Side-chain changes in a minibinder against bacterial AroM protein

The target was the bacterial AroM protein, with this sequence: MKKKIGTITIGQSPRVDVVPEIKSVLGDNIEIVETGALDGLTRGEIESFKIEDNDYILVSRLQDGTSVKFAERNILLRLQKCIEKLENSGVEIIVFICTGCFPPVFKSNRLLIYPQTILHSVVPNLASSNKIGVFTPLCNQIRQTYDKWSESGKDIEVIAASPYESIEKIKKAALDMKEKNVDVIVMDCIGYNLKMKNMVRDITGKPVILPRTLIGRIIKEMLD

The starting minibinder had this sequence: SRRERVKRRIMYLATYAMKHSPDALPLFPQLLKIEEMTNAELEVFLAGSQAEYDRVFAAREAAR

Co-folded model of the target and the binder:
Amino acid sequence: MKKKIGTITIGQSPRVDVVPEIKSVLGDNIEIVETGALDGLTRGEIESFKIEDNDYILVSRLQDGTSVKFAERNILLRLQKCIEKLENSGVEIIVFICTGCFPPVFKSNRLLIYPQTILHSVVPNLASSNKIGVFTPLCNQIRQTYDKWSESGKDIEVIAASPYESIEKIKKAALDMKEKNVDVIVMDCIGYNLKMKNMVRDITGKPVILPRTLIGRIIKEMLD
Amino acid sequence: SRRERVKRRIMYLATYAMKHSPDALPLFPQLLKIEEMTNAELEVFLAGSQAEYDRVFAAREAAR
């Protein structure tokens, strides 16, 4: 009998651009049940969300393949509902398909996996000369990303390049990151894929941590 | 409506406080029940949320 894992996207499910790469790491013996915080909402409804000065900004993908940004507070209660839906479906583990930093408020009788927590436990310990390079999707996320990673006590270089736009933007950002001479690079969004990781590694010559595949490897370790 | 404006304001204030202070985390169980609150209960919750926001915001400004 296959083990069942629940995924929660902060956007709309299914994440056909994300889940296949995670599943390839997990193998065929794992069933994935997907939910999304924005399931059932139209783009117009989502765009009516206001972002205010002190909001934490999230970026994700709608079912139609387009991207959207909004405030974390717009979906906080909906995320708890997603957890409840997954509990009722019989999943063993629930994983957020997001590297965002959430307040520690969610409740579940299942293990909740937060990619942000895992990345922040792993990546700083790979920075031998104390310097981490971070890719974030949007320019207006640079400050929040810098603040988040600076809690590690390491020197942080943040560059914005969206995984939902032209790959040429990733190439340009990698050239800029190369000049920073960091120890390790994290691509701080679940939307970054293996092609983007390989490009950044090839250009910079530095190790690159890709959240979607790292999370998949950790889950596989736990379930094997 | 005032009810909807108050609920949106509570979400903003409470989410900020909870994100930046563990002492504000007890606001979340109240948020889960926000649709069941009377208008009078919402005004009380708004005042409490504002107090937590003000406390957390001031502490973060002093640390900058």
């Amino acid at each position: 009998m296959k083990k069942k894992i629940g995924t929660i996207t902060i956007g709309q499910s299914p994440r056909v651009d994300v889940v296949p790469e995670i599943k390839s790491v997990l193998g065929d013996n794992i069933e994935i049940v997907e939910t999304g915080a924005l399931d059932g909402l139209t783009r117009g409804e989502i765009e009516s969300f206001k972002i205010e000065d002190n909001d934490y900004i999230l970026v994700s993908r709608l079912q139609d393949g387009t991207s959207v940004k909004f405030a974390e507070r717009n979906i906080l209660l909906r995320l708890q509902k997603c957890i409840e839906k997954l509990e009722n479906s019989g999943v063993e583990i629930i994983v957020f398909i997001c590297t965002g930093c959430f307040p520690p408020v969610f409740k579940s009788n299942r293990l909740l996996i937060y990619p942000q927590t895992i990345l922040h436990s792993v990546v700083p310990n790979l920075a031998s000369s104390n310097k981490i390079g971070v890719f974030t999707p949007l320019c207006n996320q640079i400050r929040q990303t810098y603040d988040k990673w600076s809690e590690s006590g390491k020197d942080i270089e943040v560059i914005a390049a969206s995984p939902y736009e032209s790959i040429e933007k990733i190439k340009k950002a990698a050239l800029d990151m190369k000049e920073k001479n960091v120890d390790v690079i994290v691509m701080d969004c679940i939307g970054y894929n293996l092609k983007m990781k390989n490009m950044v590694r090839d250009i910079t010559g530095k190790p690159v941590i890709l959240p979607r595949t790292l999370i998949g490897r950790i889950i596989k370790e736990m379930l094997d | 409506s005032r009810r909807e404006r108050v609920k949106r304001r509570i979400m903003y204030l409470a989410t900020y406080a909870m994100k930046h202070s563990p002492d504000a985390l007890p606001l979340f169980p109240q948020l889960l029940k926000i649709e069941e609150m009377t208008n009078a209960e919402l005004e009380v919750f708004l005042a409490g949320s504002q107090a937590e926001y003000d406390r957390v915001f001031a502490a973060r400004e002093a640390a900058r």

All structures and binding effects described here were computed, and none was measured.

The first variant changed Lys19 to Trp in binder helix 1. The lysine had rested against target Tyr56, formed a salt bridge with Glu72 and donated a hydrogen bond to the backbone of Cys101. When this change was introduced, predicted binding held about steady, and the starting design remained the running best. The tryptophan hydrogen-bonded to target Glu72 and lay against Cys101, Phe102 and Pro103, but binder Tyr12 and Tyr53 lost their hydrogen bonds to target Asn54. The ring's added packing may have offset the lost polar contacts.

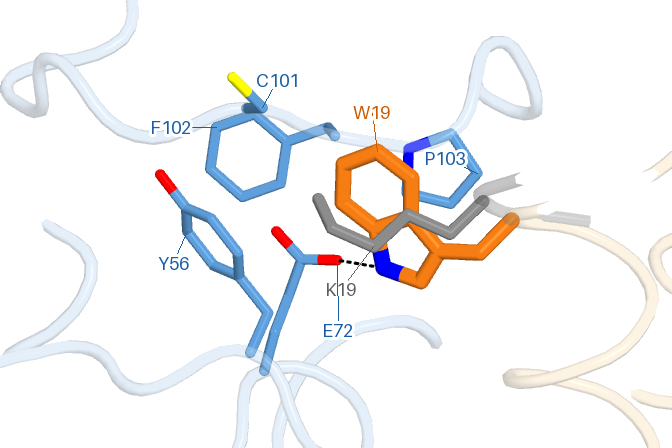
Binder Lys19 to Trp, with the old side chain in gray, the new one in orange, and target Tyr56, Glu72, Cys101, Phe102 and Pro103 in blue. Only one of the repeated predictions is pictured each time, with dashes for its possible hydrogen bonds; a bond that most other predictions lack is treated as absent in the text.

Tyr12 to Gln, also in helix 1, replaced a ring that touched target Glu52, Asp55 and Arg73 and hydrogen-bonded to Asn54. Owing to this change, the modelled complex weakened greatly. Glutamine reached only target Arg73, and binder Tyr16 and Tyr53 also lost contact with target Asn54. The broad tyrosine ring probably supported this target loop in a way that a slimmer, flexible side chain could not.

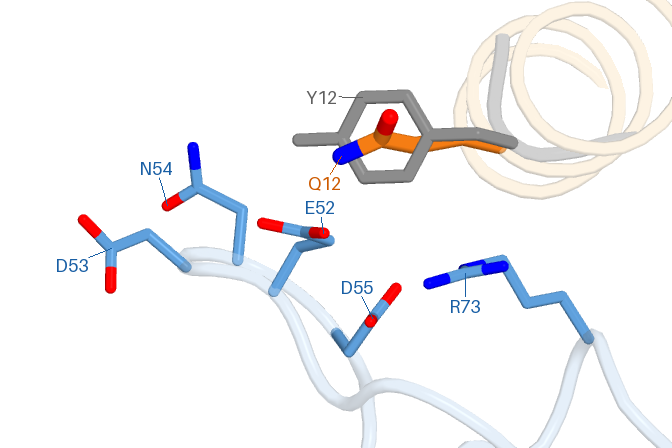
Binder Tyr12 to Gln, with target Glu52, Asp53, Asn54, Asp55 and Arg73.

Thr15 to Ile altered a helix 1 residue that sat against target Arg73 and Leu76. In the prediction, this change seemed to hurt binding badly. Isoleucine touched the same residues, but elsewhere the binder lost contacts from Tyr12 to target Asp55, from Phe28 to target Phe106 and from Tyr53 to target Asn54. The larger side chain may have acted as a wedge where the two proteins fitted closely.

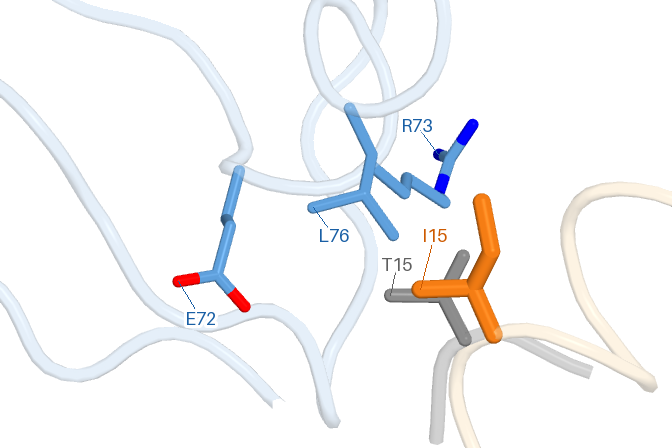
Binder Thr15 to Ile, with target Glu72, Arg73 and Leu76.

Leu13 to Phe changed a helix 1 residue with no consistent contact with the target. In this variant, predicted recognition of the target was better, and it became the running best. Phenylalanine made no lasting target contact either, so the interface contacts did not explain the gain. An effect on the packing of the binder's own helices was one possibility.

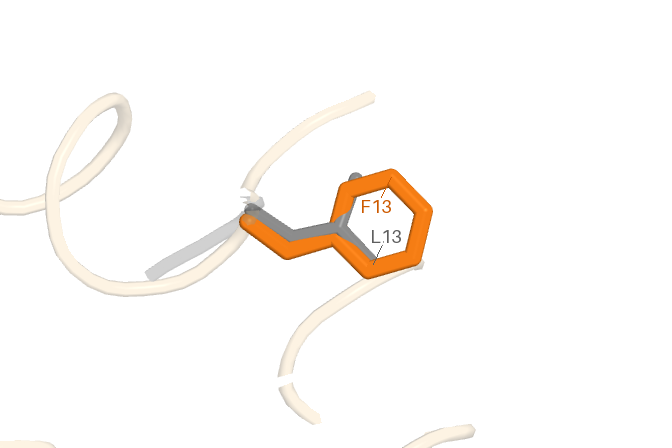
Binder Leu13 to Phe, with no target residue near enough to be drawn.

Tyr12 to Asn again replaced the binder ring that spanned target Glu52, Asn54, Asp55 and Arg73. Computed binding by this variant trailed that of the running best by a wide margin. Asparagine hydrogen-bonded to target Glu52 and touched Arg73, but no longer met Asn54 or Asp55. A salt bridge from binder Arg9 to target Glu52 also disappeared, as did the contact of binder Phe28 with target Leu76. The new hydrogen bond was apparently poor compensation for the ring's reach and surface.

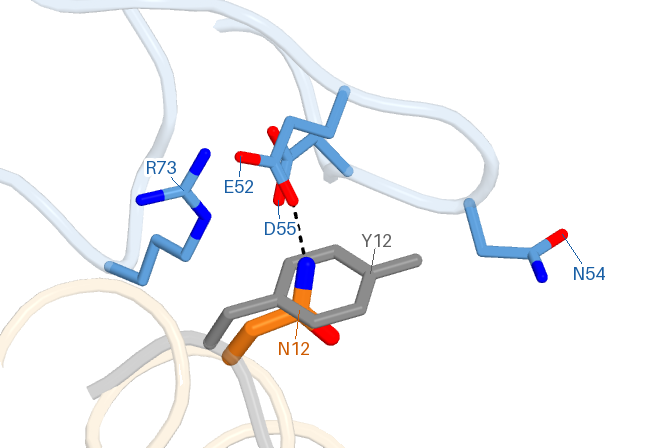
Binder Tyr12 to Asn, with target Glu52, Asn54, Asp55 and Arg73.

Tyr16 to Asn made the same exchange one turn along the binder helix, where the tyrosine leaned on target Asn54. With this change introduced, predicted binding stayed about level, and Tyr16 was retained. Asparagine still touched target Asn54, while binder Lys19 gained contact with target Pro103 and binder Phe57 with target Asn54. The modest role of position 16 seemed not to require a ring.

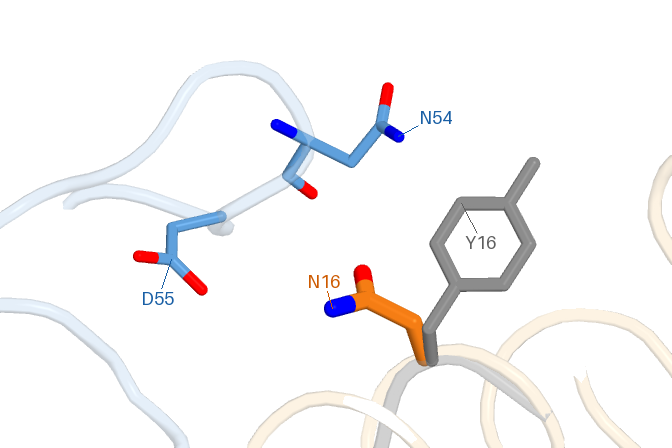
Binder Tyr16 to Asn, with target Asn54 and Asp55.

Phe57 to Thr, in binder helix 3, replaced a ring that only grazed target Asn54. Owing to this change, the modelled complex strengthened, and Thr57 was carried forward with Phe13. Threonine had no regular contact with the target, and binder Tyr12 lost its hydrogen bond to target Asn54, so the contacts offered no clear reason for the improvement.

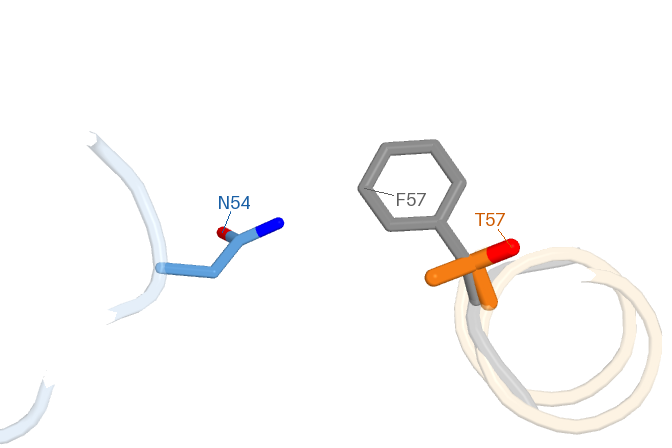
Binder Phe57 to Thr, with target Asn54.

Phe28 to Glu changed the helix 2 residue that nestled among target Leu76, Leu77, Gln80, Val105 and Phe106. The change seemed to hurt predicted binding severely. The variant could not be placed reliably on the target, so its contacts were unknown. Burying a carboxylate in this largely hydrophobic patch would probably strip it of water without supplying a charged partner.

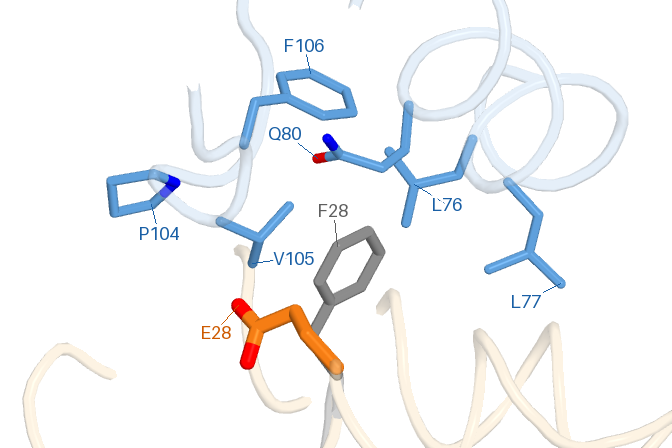
Binder Phe28 to Glu, overlaid on the earlier design's pose, with target Leu76, Leu77, Gln80, Pro104, Val105 and Phe106.

Phe28 to Arg put the opposite charge in place of the ring on that same patch. In this variant, computed recognition of the target was far poorer. Arginine touched target Pro104 and Val105 and came close to the similarly charged Lys107. The binder shifted, its Thr15 leaving target Arg73 and its Lys19 leaving target Tyr56. Lost aromatic packing was the likely main cost, perhaps compounded by repulsion.

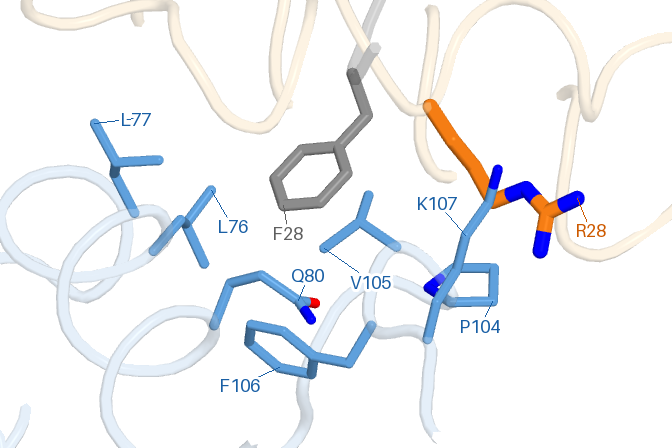
Binder Phe28 to Arg, with target Leu76, Leu77, Gln80, Pro104, Val105, Phe106 and Lys107.

Thr57 to His revisited the helix 3 position where threonine made no regular target contact. Predicted binding by this variant resembled that of the running best, and Thr57 stayed. Histidine brushed target Asn54, and binder Tyr12 regained its hydrogen bond to that residue. Since threonine and histidine fared alike, polarity may have mattered more than size at this peripheral site.

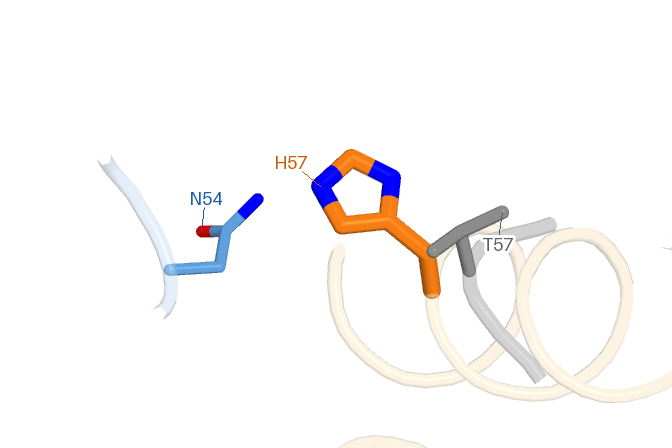
Binder Thr57 to His, with target Asn54.

Met11 to Asp replaced a helix 1 side chain that lay against target Leu77. Once this change was introduced, predicted binding was much looser. No dependable arrangement of the complex emerged. A short, charged aspartate was probably unable to cover the leucine as the long, nonpolar methionine had.

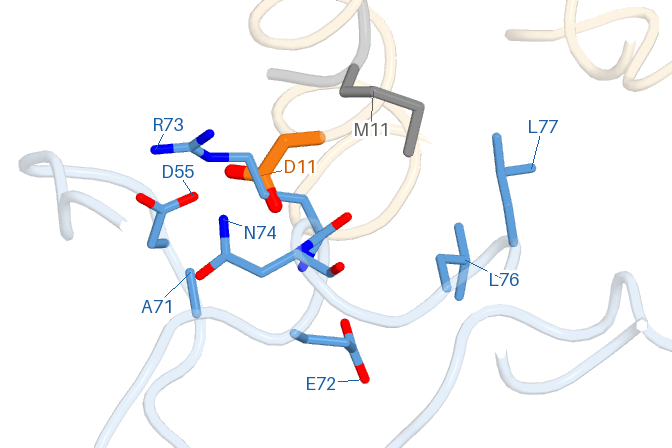
Binder Met11 to Asp, overlaid on the earlier design's pose, with target residues including Glu72, Arg73, Leu76 and Leu77.

Lys19 to Gln removed the charge from the binder residue that engaged target Tyr56, Glu72 and Cys101. After this change, the modelled complex stayed about as strong as before, and Lys19 was kept. Glutamine hydrogen-bonded to target Glu72 and touched Pro103, while binder Met18 moved from target Val105 to Pro103. As with tryptophan, a neutral donor long enough to reach Glu72 appeared able to stand in for the salt bridge.

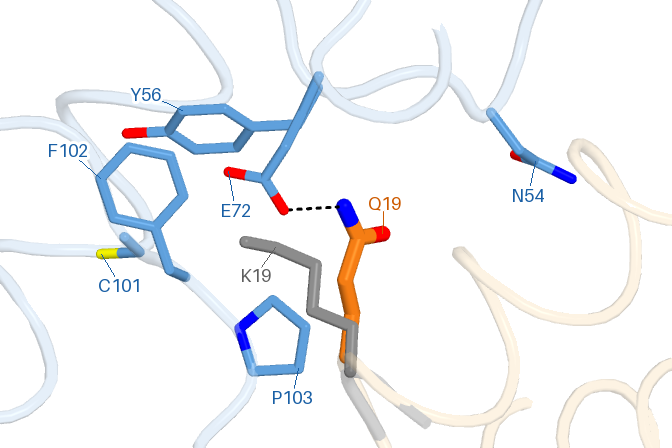
Binder Lys19 to Gln, with target Asn54, Tyr56, Glu72, Cys101, Phe102 and Pro103.

Met18 to Val shortened a helix 1 side chain that rested on target Val105. By the prediction, this change seemed to hurt binding. Valine touched both Pro103 and Val105 of the target, but binder Tyr12 lost target Asp55 and binder Tyr53 lost its hydrogen bond to target Asn54. Accommodating a stiff, branched residue may have disturbed the fit elsewhere, outweighing the added local contact.

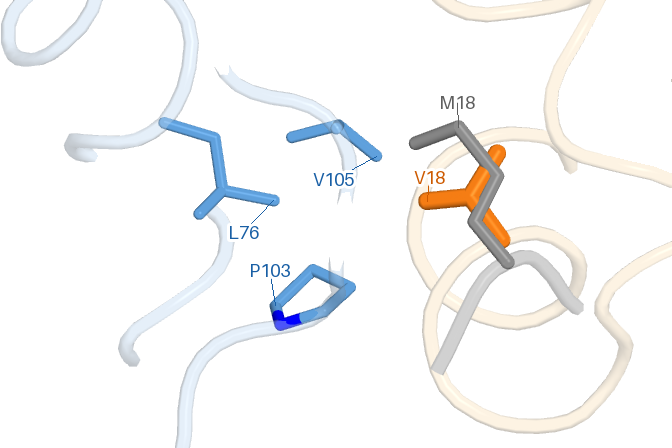
Binder Met18 to Val, with target Leu76, Pro103 and Val105.

Lys19 to Val placed a small nonpolar residue where the binder's lysine met target Tyr56, Glu72 and Cys101. In this variant, predicted recognition of the target was much poorer. Its position on the target was too uncertain for contacts to be assigned. Unlike lysine, tryptophan and glutamine, valine had neither length nor a side-chain donor for target Glu72, which plausibly accounted for the difference.

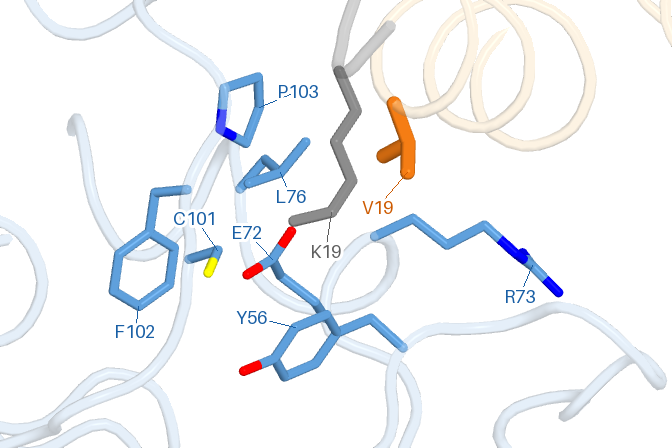
Binder Lys19 to Val, with target residues including Tyr56, Glu72, Cys101 and Pro103.

Tyr12 to Gln was tried again, now in the binder carrying Phe13 and Thr57, where the ring touched target Glu52, Asn54, Asp55 and Arg73 without the hydrogen bond. Modelled binding by this variant fell far behind that of the running best. Glutamine kept only target Glu52 and Arg73. Because the penalty persisted with no hydrogen bond to lose, the tyrosine's value probably lay largely in its packing.

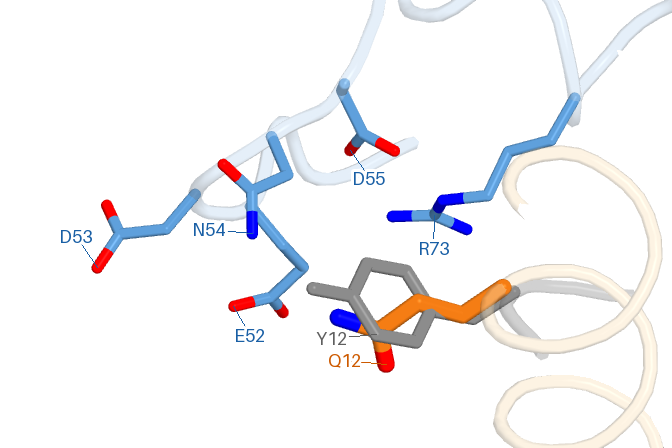
Binder Tyr12 to Gln, with target Glu52, Asp53, Asn54, Asp55 and Arg73.

Phe28 to Asn substituted a neutral amide for the binder ring lying among target Leu76, Leu77, Gln80, Val105 and Phe106. When this change was introduced, computed binding was far looser. The prediction did not settle on a trustworthy bound structure. Acidic, basic and neutral polar residues had all fared badly here, suggesting that the common problem was the missing hydrophobic ring.

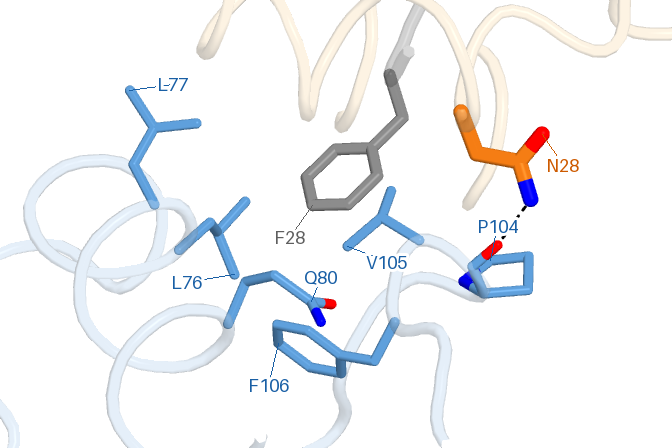
Binder Phe28 to Asn, with target Leu76, Leu77, Gln80, Pro104, Val105 and Phe106.

Met18 to Tyr put an aromatic ring where the binder's methionine touched target Val105. Owing to this change, the predicted complex weakened sharply. Tyrosine still met Val105, but binder Phe28 lost target Leu76 and Leu77, binder Met11 slid from target Leu77 to Leu76, and binder Leu32 picked up target Val105. The bulky ring probably disrupted the neighboring hydrophobic cluster. Together with the valine result, this pointed to a preference for a slender, flexible side chain.

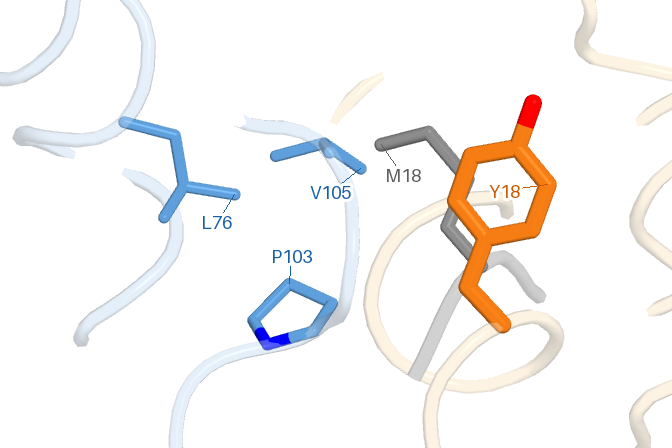
Binder Met18 to Tyr, with target Leu76, Pro103 and Val105.

Arg8 to Asp reversed the charge of a helix 1 residue that made only glancing contact with target Arg73. This change seemed to help predicted binding, and it was carried forward. Aspartate formed a salt bridge with target Arg73, and binder Met11 gained contact with target Leu76. Turning a likely repulsion between arginines into an attraction apparently outweighed the aspartate's closeness to the target's negatively charged Glu52.

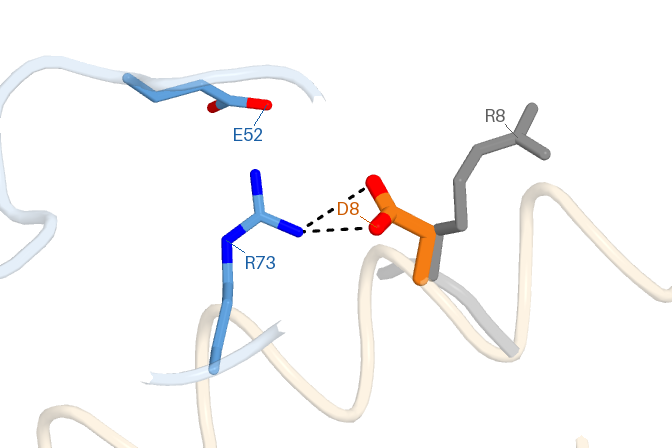
Binder Arg8 to Asp, with target Glu52 and Arg73.

The best design overall combined Arg8 to Asp, Leu13 to Phe and Phe57 to Thr. It ranked far above the starting design in the predictions, and its interface was modelled with confidence. Its sequence was: SRRERVKDRIMYFATYAMKHSPDALPLFPQLLKIEEMTNAELEVFLAGSQAEYDRVTAAREAAR

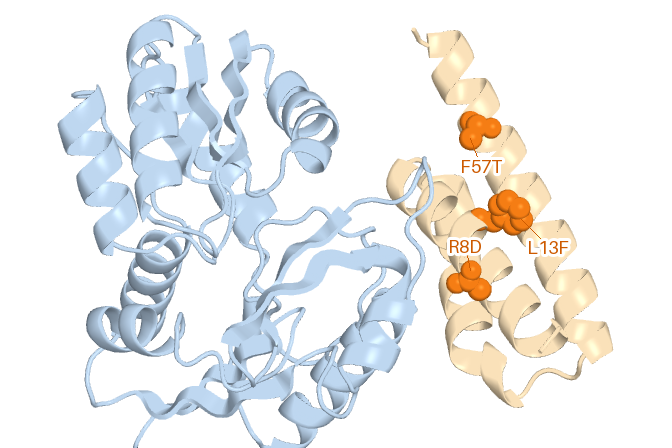
The whole final complex, with the target in pale blue, the binder in pale orange and the side chains that differ from the start as orange spheres.

Taken together, the predictions favored a binder that covered the target's hydrophobic patch of Leu76, Leu77, Val105 and Phe106 with an aromatic ring at binder position 28, flanked by flexible nonpolar side chains at 11 and 18. They favored tyrosine at binder position 12 against the target loop from Glu52 to Asp55, and a small residue such as threonine at 15 against target Arg73 and Leu76. Binder position 19 needed a long hydrogen-bond donor for target Glu72, charged or not, and position 8 did better with an acid facing target Arg73.

At the edges, the binder tolerated asparagine at 16, leaned toward a polar residue at 57 and benefited from phenylalanine at 13 for reasons that remained unclear. Binder Arg9, Leu25, Leu32 and Tyr53 contacted target Glu52, Pro104, Gln80 and Asn54, respectively, but were never varied. The changes the predictions disfavored in the binder were polar or charged residues at 28, aspartate at 11, amides at 12, extra bulk at 15, branched or aromatic replacements at 18, and a short nonpolar residue at 19.